# Fitting a nanobody to the helices of PhoU

A proline, sitting where a loop turns into a helix, marked this site on PhoU, a phosphate-specific transport system accessory protein from Verrucomicrobiota. Its ring and the nearby leucines offered a nonpolar surface, bordered by acidic side chains. The binder was a 124-residue nanobody, numbered here sequentially rather than by an antibody scheme.

Target sequence: MTEPVHILGNFGNALRDARNTVLRMASIAEQNLEYSVRGLLTRNTDLCNEAIAEEDEVNQLERLIDADSFEILIRFNPVAGDLREVIAGMKVANNIERISDEAQNIARRARKVLKHPEIPEALLIEPVYEKAVSLFRDAMKAYAEGNTELAMSLYERDRDLDEAHSDVIRELSKGMDKESGRVKQMLHLIFMVRSLERVGDHAVNIGEDAVFLADAEDIRHLGHKRAAKRRRKKGSDATPPKTDSDPAV

Starting nanobody: EVQLVESGGGVVQPGGSLRLSCAASGFTIRNAYLYWYRQAAGIERELIASINLFGGTSYVDSVKGRFTISRDNSENTMYLQMNSLRAEDTGLYYCTAAPRYEDESGGIRLGEYWGQGTLVTVSS

The predicted pose of the binder on its target:
Amino acid sequence: MTEPVHILGNFGNALRDARNTVLRMASIAEQNLEYSVRGLLTRNTDLCNEAIAEEDEVNQLERLIDADSFEILIRFNPVAGDLREVIAGMKVANNIERISDEAQNIARRARKVLKHPEIPEALLIEPVYEKAVSLFRDAMKAYAEGNTELAMSLYERDRDLDEAHSDVIRELSKGMDKESGRVKQMLHLIFMVRSLERVGDHAVNIGEDAVFLADAEDIRHLGHKRAAKRRRKKGSDATPPKTDSDPAV
Amino acid sequence: EVQLVESGGGVVQPGGSLRLSCAASGFTIRNAYLYWYRQAAGIERELIASINLFGGTSYVDSVKGRFTISRDNSENTMYLQMNSLRAEDTGLYYCTAAPRYEDESGGIRLGEYWGQGTLVTVSS
């Protein structure tokens, strides 16, 4: 499916094409995150500029998913599990866009750090990045494969990311008693670490969308019974609102 | 125990060359920024060269083009190749390392370690 205002063939093809667009968004967002951090660590401003420029494509793909999802809802009027699948795709796309936006923020901060002499505190970014990108990759895998066990594992691993974030903030704070040029660089690094922690939060949200989608699949298997007795509260009907606890920074 | 040990210093004529080595023990340099500092008599130590984990280097203007910092992660050693030496290069040369490491509780830390120094004398 390649047309911008396309005629939806059948419902299955429309869902598959929307899903493929979501996976393409994720691939670009992951590359942008890698380039933003690798640009810092290798002092390569061109990588940072590439991560910033690629945000336009991520935004375009999100708008395409929104438009295609709206068309699916109008034309096919999906219900129950099929409706959940359309909704999950839109939610996942939104979270991917937020991750890509954080990569852009990291790249902008990295460019500012690179205007100053090299400091060893930049090394502290890498382990936080590795944890954040691992969460994002597995969140997308959970979504793509319907793997609720993998999705549930993200909560504990997000706590590991939070701990790494706290440790690195502490180490950066120790470095801020140096000359004024180092203080400005330390502040930029602190904001980058906070952006990486937010990447983790958005990855957990994607995992929750994967669980929401998996509930749709269970409902479809039990269709005639409506799954009424199978409503065990946890995992069914799960768009958990409490994941919004992450502060806006 | 963490140690950095410099070697390769000595007396050399102007225009000559020396290669300093800095062997690390008690930690791996693969996750460290590495530096050379120089201290002339009566003067504060000055940073003269650095190398990051990825091979990116930086030099103070007075040594640019004459000195080359390098690292060998497999030998856990860094080097400073000094060419076209001048009298003003005379001084005590220190290697330093800032390794990223995890402490016993798994916390992410940044270290700071210094060698004892090796003397370079450039004289006719």

At the start, the binder's Tyr33, Tyr35, Ala98 and Leu110 gathered around that proline, Pro120. Phe54, in the CDR2 binding loop, lay against the target's Leu41 and Thr42, while Arg100 and Arg109 in CDR3 formed salt bridges with the target's Glu126 and Glu171, respectively.

All structures and outcomes here were computed, not measured. Each trial was compared with the parent, meaning the best design up to that point.

Trial 1. Predicted binding improved after Y33I/G56N/E102F/G107R. Ile33 kept most of the tyrosine's packing, and Asn56 only grazed the target. Phe102 reached the target's Pro127, where the glutamate had made no lasting contact, and Arg107 formed a salt bridge with the target's Asp167. These gains may have outweighed losses elsewhere, including Tyr35's packing, though no substitution was tested alone. This variant became the parent.

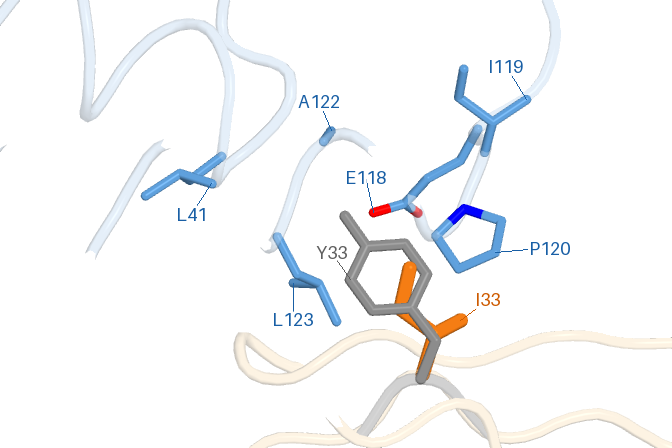
Y33I beside the target's Glu118, Pro120 and Leu123, with the old side chain gray, the new one orange and target residues blue. Throughout, dashed lines are the polar contacts of just the one model drawn; the description keeps to bonds found in a majority of the models.

Trial 2. I33V/Y35G/L53I/A98K seemed to hurt predicted binding badly. The shorter Val33 no longer reached the target's Glu118, the nanobody shifted, and its Asn52 lost both packing and a hydrogen bond to that glutamate. Ile53 and Lys98 kept their predecessors' contacts. Shrinking two side chains near the target's Pro120 while adding a long, charged one may have unsettled the fit.

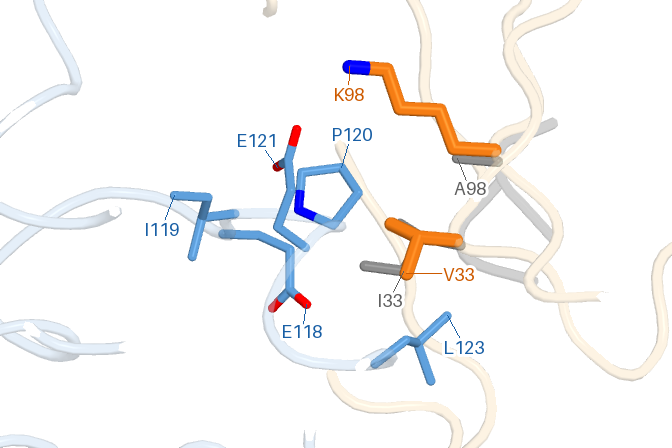
I33V and A98K near the target's Glu118, Pro120 and Leu123.

Trial 3. For I33F/R107G, binding was expected to be far weaker than the parent's. The variant could not be placed reliably, so its contacts were unknown. Glycine could not maintain Arg107's salt bridge to the target's Asp167, and phenylalanine may have fitted less easily than isoleucine beside the target's Pro120.

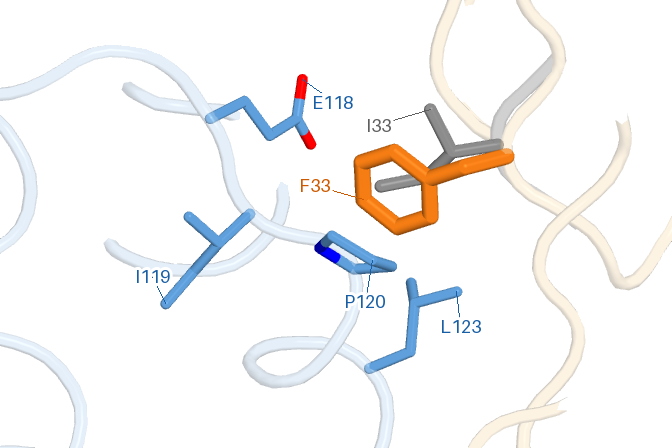
I33F overlaid on the parent's pose, with the target's Glu118, Pro120 and Leu123.

Trial 4. Modelled binding by L53P/F54Y far surpassed that of the parent. Tyr54 preserved the ring's packing against the target's Leu41 and Thr42 and added a hydrogen bond to Glu126. Pro53 still touched the target's Leu123 and may have stiffened CDR2. Nearby, the binder's Asn52 gained a hydrogen bond to the backbone of Leu41, and its Asn56 settled against the target's Arg43. Both substitutions were carried forward in the new parent.

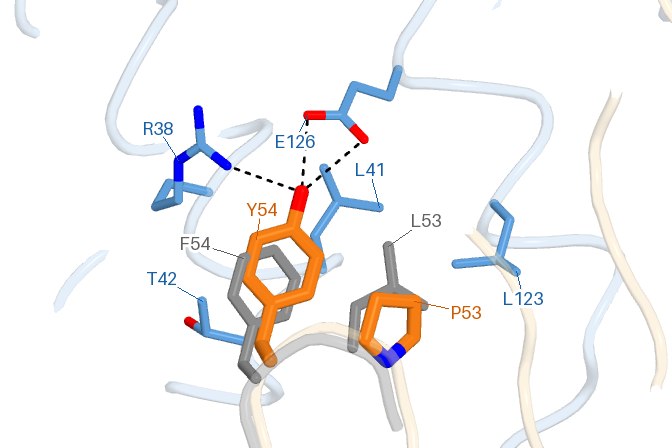
F54Y and L53P with the target's Leu41, Thr42, Leu123 and Glu126.

Trial 5. Computed binding deteriorated sharply after I33Q/R100G/F102L/R109Y. No dependable arrangement of the complex emerged. The substitutions removed the arginines that had paired with the target's Glu126 and Glu171 and made position 33 polar, so the loss could have come from charge, packing or both.

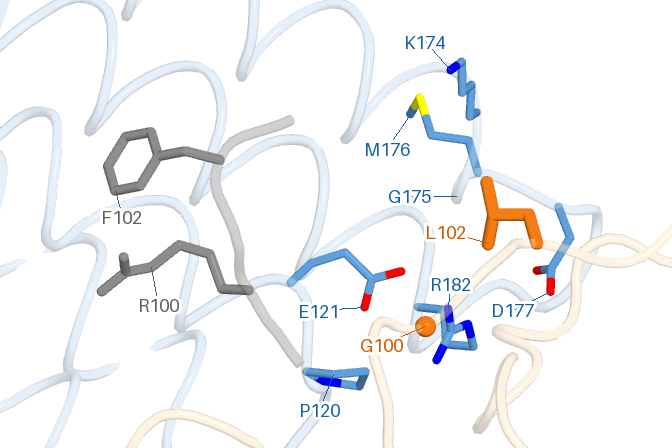
R100G and F102L overlaid on the parent's pose, with the target's Pro120, Glu121 and Lys174.

Trial 6. N31L/N56R appeared to hurt binding in the prediction. Leu31, like the asparagine before it, only brushed the target's Leu123. Arg56 stayed against the target's Arg43 and even added a hydrogen bond to its backbone, so the contacts did not explain the decline. Bringing two positive side chains together was one possible cost.

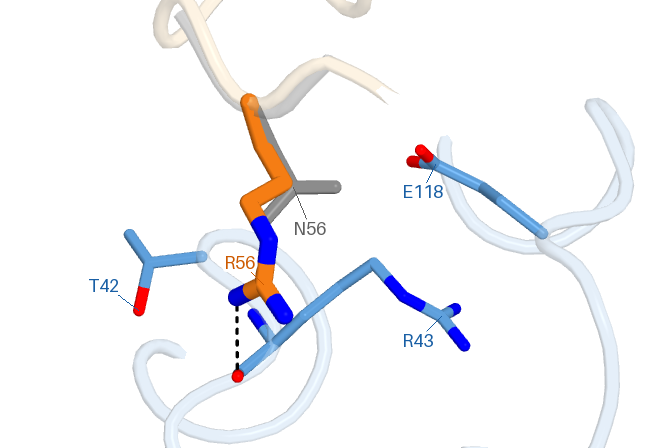
N56R beside the target's Thr42, Arg43 and Glu118.

Trial 7. The P53N/I108R variant was expected to bind much more weakly than the parent. Its position on the target was uncertain. Ile108 had rested on a nonpolar patch formed by the target's Pro127, Ala164 and Val168, probably a poor home for a charged arginine. Losing the rigid Pro53 may also have contributed.

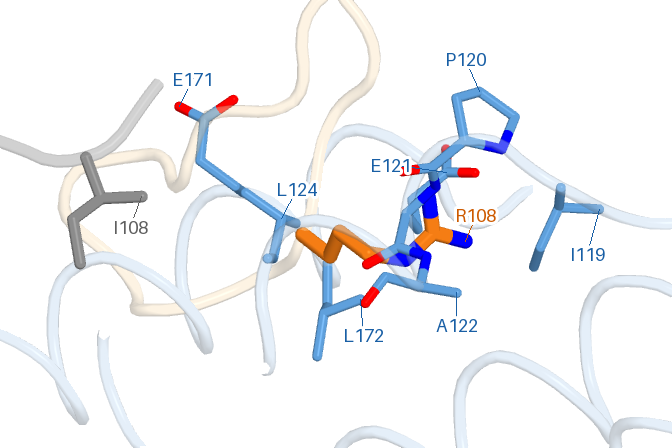
I108R overlaid on the parent's pose, with the target's Glu121, Leu124 and Glu171.

Trial 8. Predicted binding by N52S/G106A/R107I/L110Y trailed far behind the parent's. There was no trustworthy pose to inspect. In the parent, Asn52 had made hydrogen bonds, Arg107 had made a salt bridge, and Leu110 had fitted against the target's Pro120 and Glu121. A shorter serine, an uncharged isoleucine and a bulkier tyrosine could each have disturbed those roles.

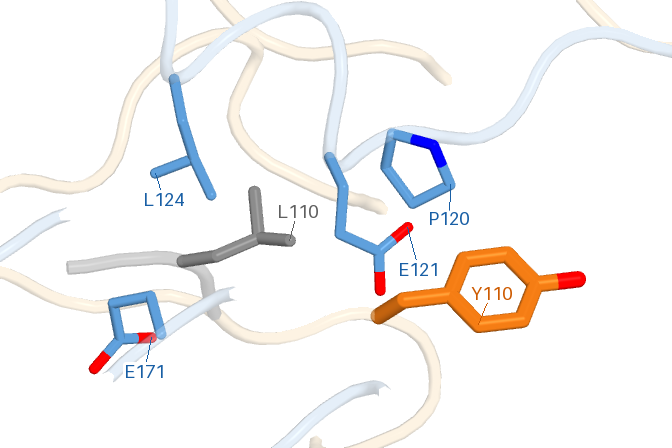
L110Y overlaid on the parent's pose, with the target's Pro120, Glu121 and Glu171.

Trial 9. Modelled binding remained comparable after N31R/R100A. Ala100 still touched the target's Leu123 but gave up Leu124, Pro127 and the salt bridge to Glu126. Arg31, replacing an asparagine that had hardly made contact, paired with the target's Glu126 and Glu130. A positive charge from CDR1 may thus have compensated for one lost from CDR3. The parent was retained.

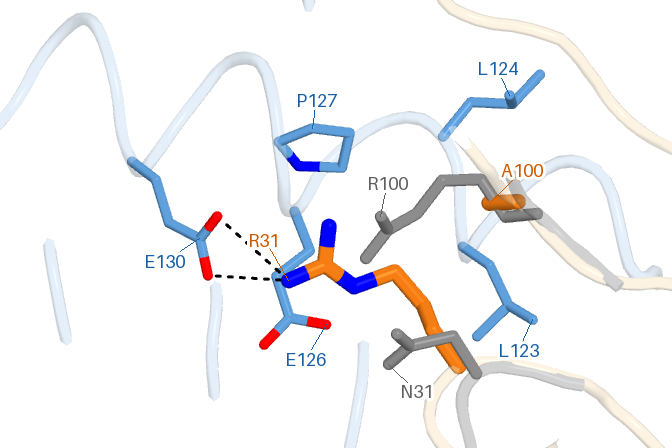
R100A and N31R with the target's Leu123, Glu126, Pro127 and Glu130.

Trial 10. I33N/Y54F seemed very damaging to predicted binding. The nanobody found no well-defined placement. Phe54 lacked the hydroxyl for hydrogen bonding to the target's Glu126, but earlier designs had docked with phenylalanine there. That cast some suspicion on Asn33, a small polar residue replacing an isoleucine that had lain against the target's Pro120 and Leu123.

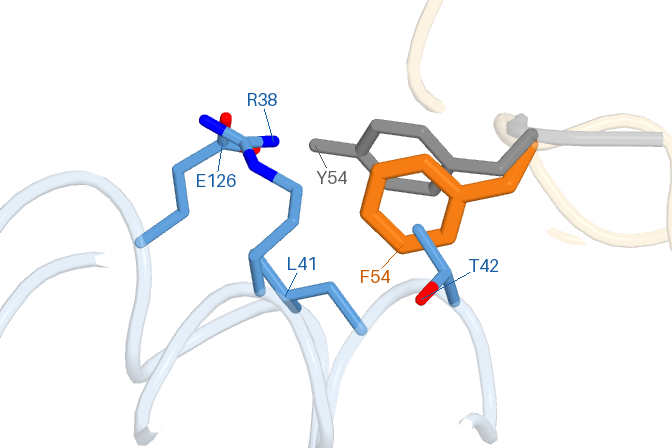
Y54F overlaid on the parent's pose, with the target's Leu41, Thr42 and Glu126.

Trial 11. For Y54L/R109A, the expectation was weaker binding than the parent's. Leu54 still covered the target's Leu41 and Thr42 but could not hydrogen bond to Glu126, and Ala109 lost the salt bridge to the target's Glu171. The binder's Asn56 and Phe102 also lost their packing, so the cost may have been spread across the interface.

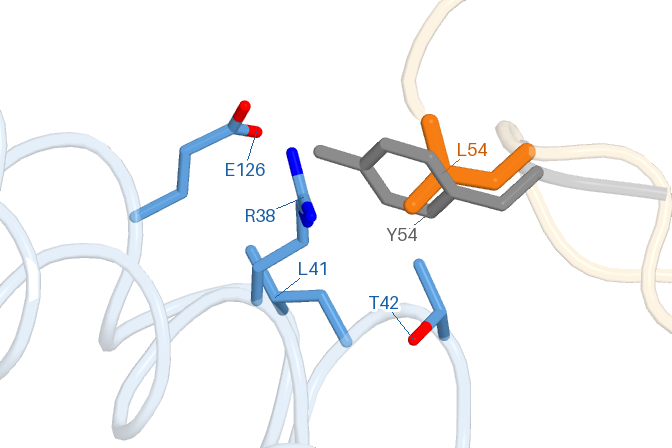
Y54L beside the target's Leu41, Thr42 and Glu126.

Trial 12. Computed binding by I33Y/S58D/R100A/F102Y fell far short of the parent's. Tyr33 added a hydrogen bond to the target's Glu118, but Tyr102 only skimmed the target's Pro127, and Asp58 made no lasting contact. Ala100 again gave up the salt bridge to the target's Glu126, this time without an Arg31 to cover for it. The more negative binder may have been a poorer match for this acidic site.

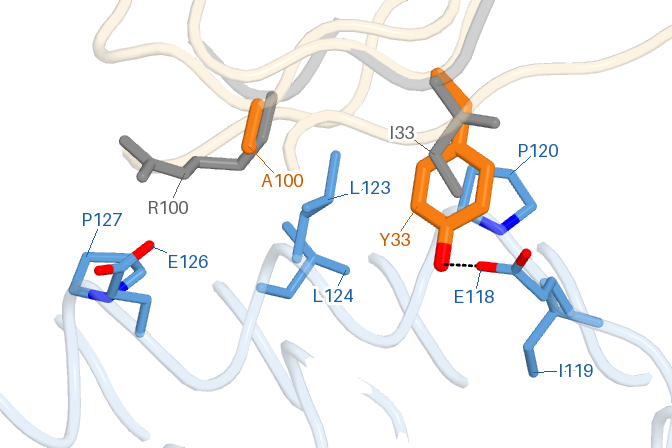
I33Y and R100A with the target's Glu118, Pro120, Leu123 and Glu126.

Trial 13. After I33M/R109Q, predicted binding stayed about the same. Methionine, nonpolar and flexible, touched the same target residues as isoleucine. Gln109 lost the salt bridge to the target's Glu171 but also removed a positive charge near its Lys174, and the backbone of the binder's Ile108 gained a hydrogen bond to the target's Arg170. These effects may have cancelled out, and neither substitution was kept.

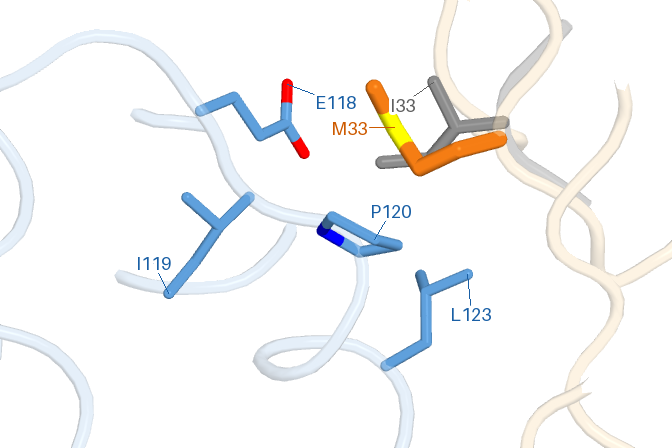
I33M beside the target's Glu118, Pro120 and Leu123.

Trial 14. Y35F/N56H seemed not to matter for modelled binding. Phe35 rested against the target's Pro120, which the tyrosine had only grazed, and His56 took over the asparagine's contact with the target's Arg43. Both substitutions largely preserved the local chemistry, and the parent stayed in place.

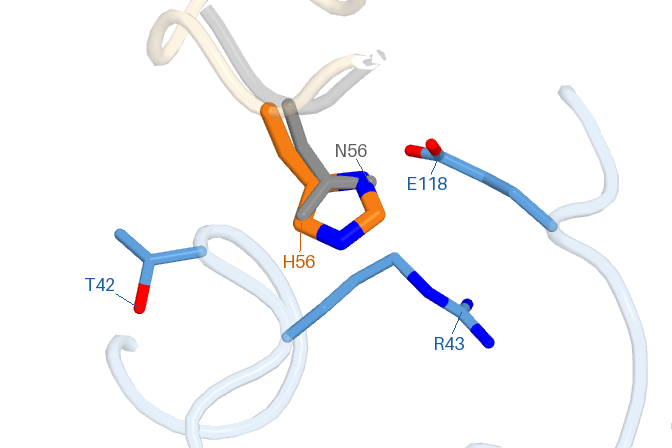
N56H beside the target's Thr42, Arg43 and Glu118.

Trial 15. With I33Y/N52T/P53L/R109G, binding was expected to be much weaker than the parent's. Tyr33 and Leu53 maintained their packing, but Thr52 lacked the asparagine's hydrogen bonds to the target's Leu41 backbone and Glu118, and Gly109 lost the salt bridge to the target's Glu171. A new hydrogen bond from the binder's Ser50 to Glu118 apparently did not make up the difference.

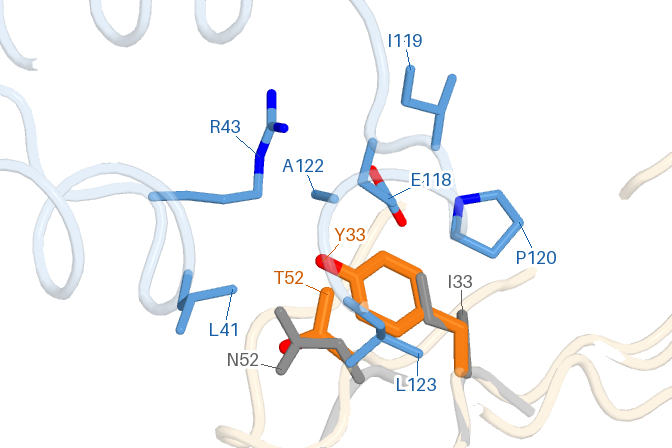
I33Y and N52T with the target's Leu41, Glu118, Pro120 and Leu123.

Trial 16. Predicted binding by N52E/N56R/R107K/L110H lagged far behind that of the parent. The new contacts could not be established. Glu52 put a negative charge where asparagine had hydrogen bonded to the target's Glu118, a plausible source of repulsion, while His110 replaced a nonpolar side chain beside the target's Pro120.

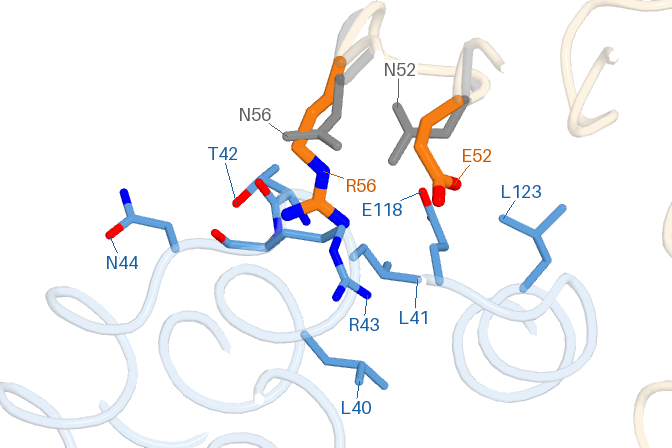
N56R and N52E overlaid on the parent's pose, with the target's Leu41, Arg43 and Glu118.

Trial 17. Computed binding deteriorated greatly after N52R/G106T/R107S/L110N. Again, no reliable complex emerged. Arginine may have been too long for the role of Asn52, while Ser107 lacked the charge for a salt bridge and Asn110 offered less nonpolar surface. As in trials 8 and 16, positions 52, 107 and 110 changed together, so their effects could not be separated.

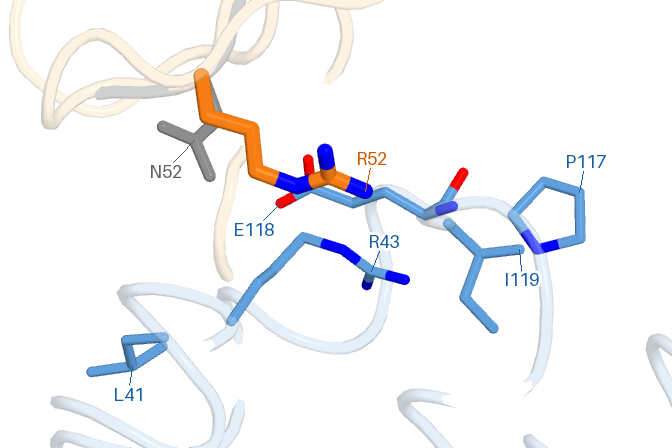
N52R overlaid on the parent's pose, with the target's Leu41, Arg43 and Glu118.

The best design overall came from trial 4. It carried Y33I/L53P/F54Y/G56N/E102F/G107R and was predicted to bind far better than the starting nanobody, with a confidently modelled interface.

Final nanobody: EVQLVESGGGVVQPGGSLRLSCAASGFTIRNAILYWYRQAAGIERELIASINPYGNTSYVDSVKGRFTISRDNSENTMYLQMNSLRAEDTGLYYCTAAPRYFDESGRIRLGEYWGQGTLVTVSS

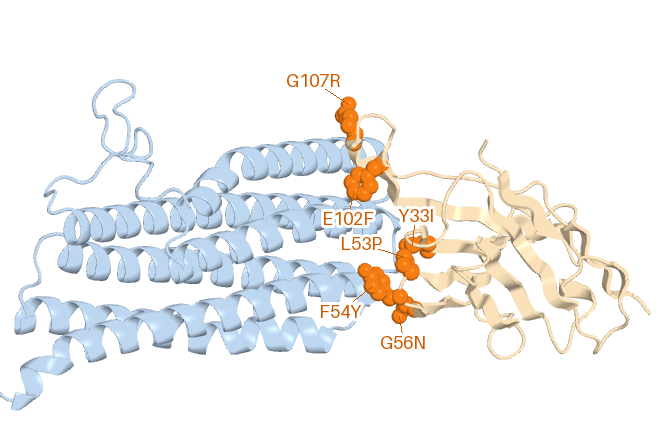
The whole final complex, with the target pale blue, the binder pale orange and side chains that differ from the start as orange spheres.

What did this target want from a binder? At the centre, the predictions favored a nonpolar, non-aromatic side chain at binder position 33, isoleucine or methionine, against the target's Pro120 and Leu123. In CDR2 they favored Pro53 together with Tyr54, whose ring covered the target's Leu41 and Thr42 while its hydroxyl reached Glu126. Alongside them, Asn52 supplied hydrogen bonds to the target's Leu41 and Glu118.

In CDR3, the favored design used Phe102, Ile108 and Leu110 for nonpolar packing, and arginines at 100, 107 and 109 to meet the target's Glu126, Asp167 and Glu171. Some of that charge was negotiable: losing Arg100 was tolerated alongside Arg31, as was Gln109 alongside Met33.

The predictions disfavored variants with polar residues at binder positions 33, 108 or 110, arginine at 56, or any of the tested replacements for Asn52 or Arg107. Because those substitutions always came with others, each was a warning sign rather than an isolated cause.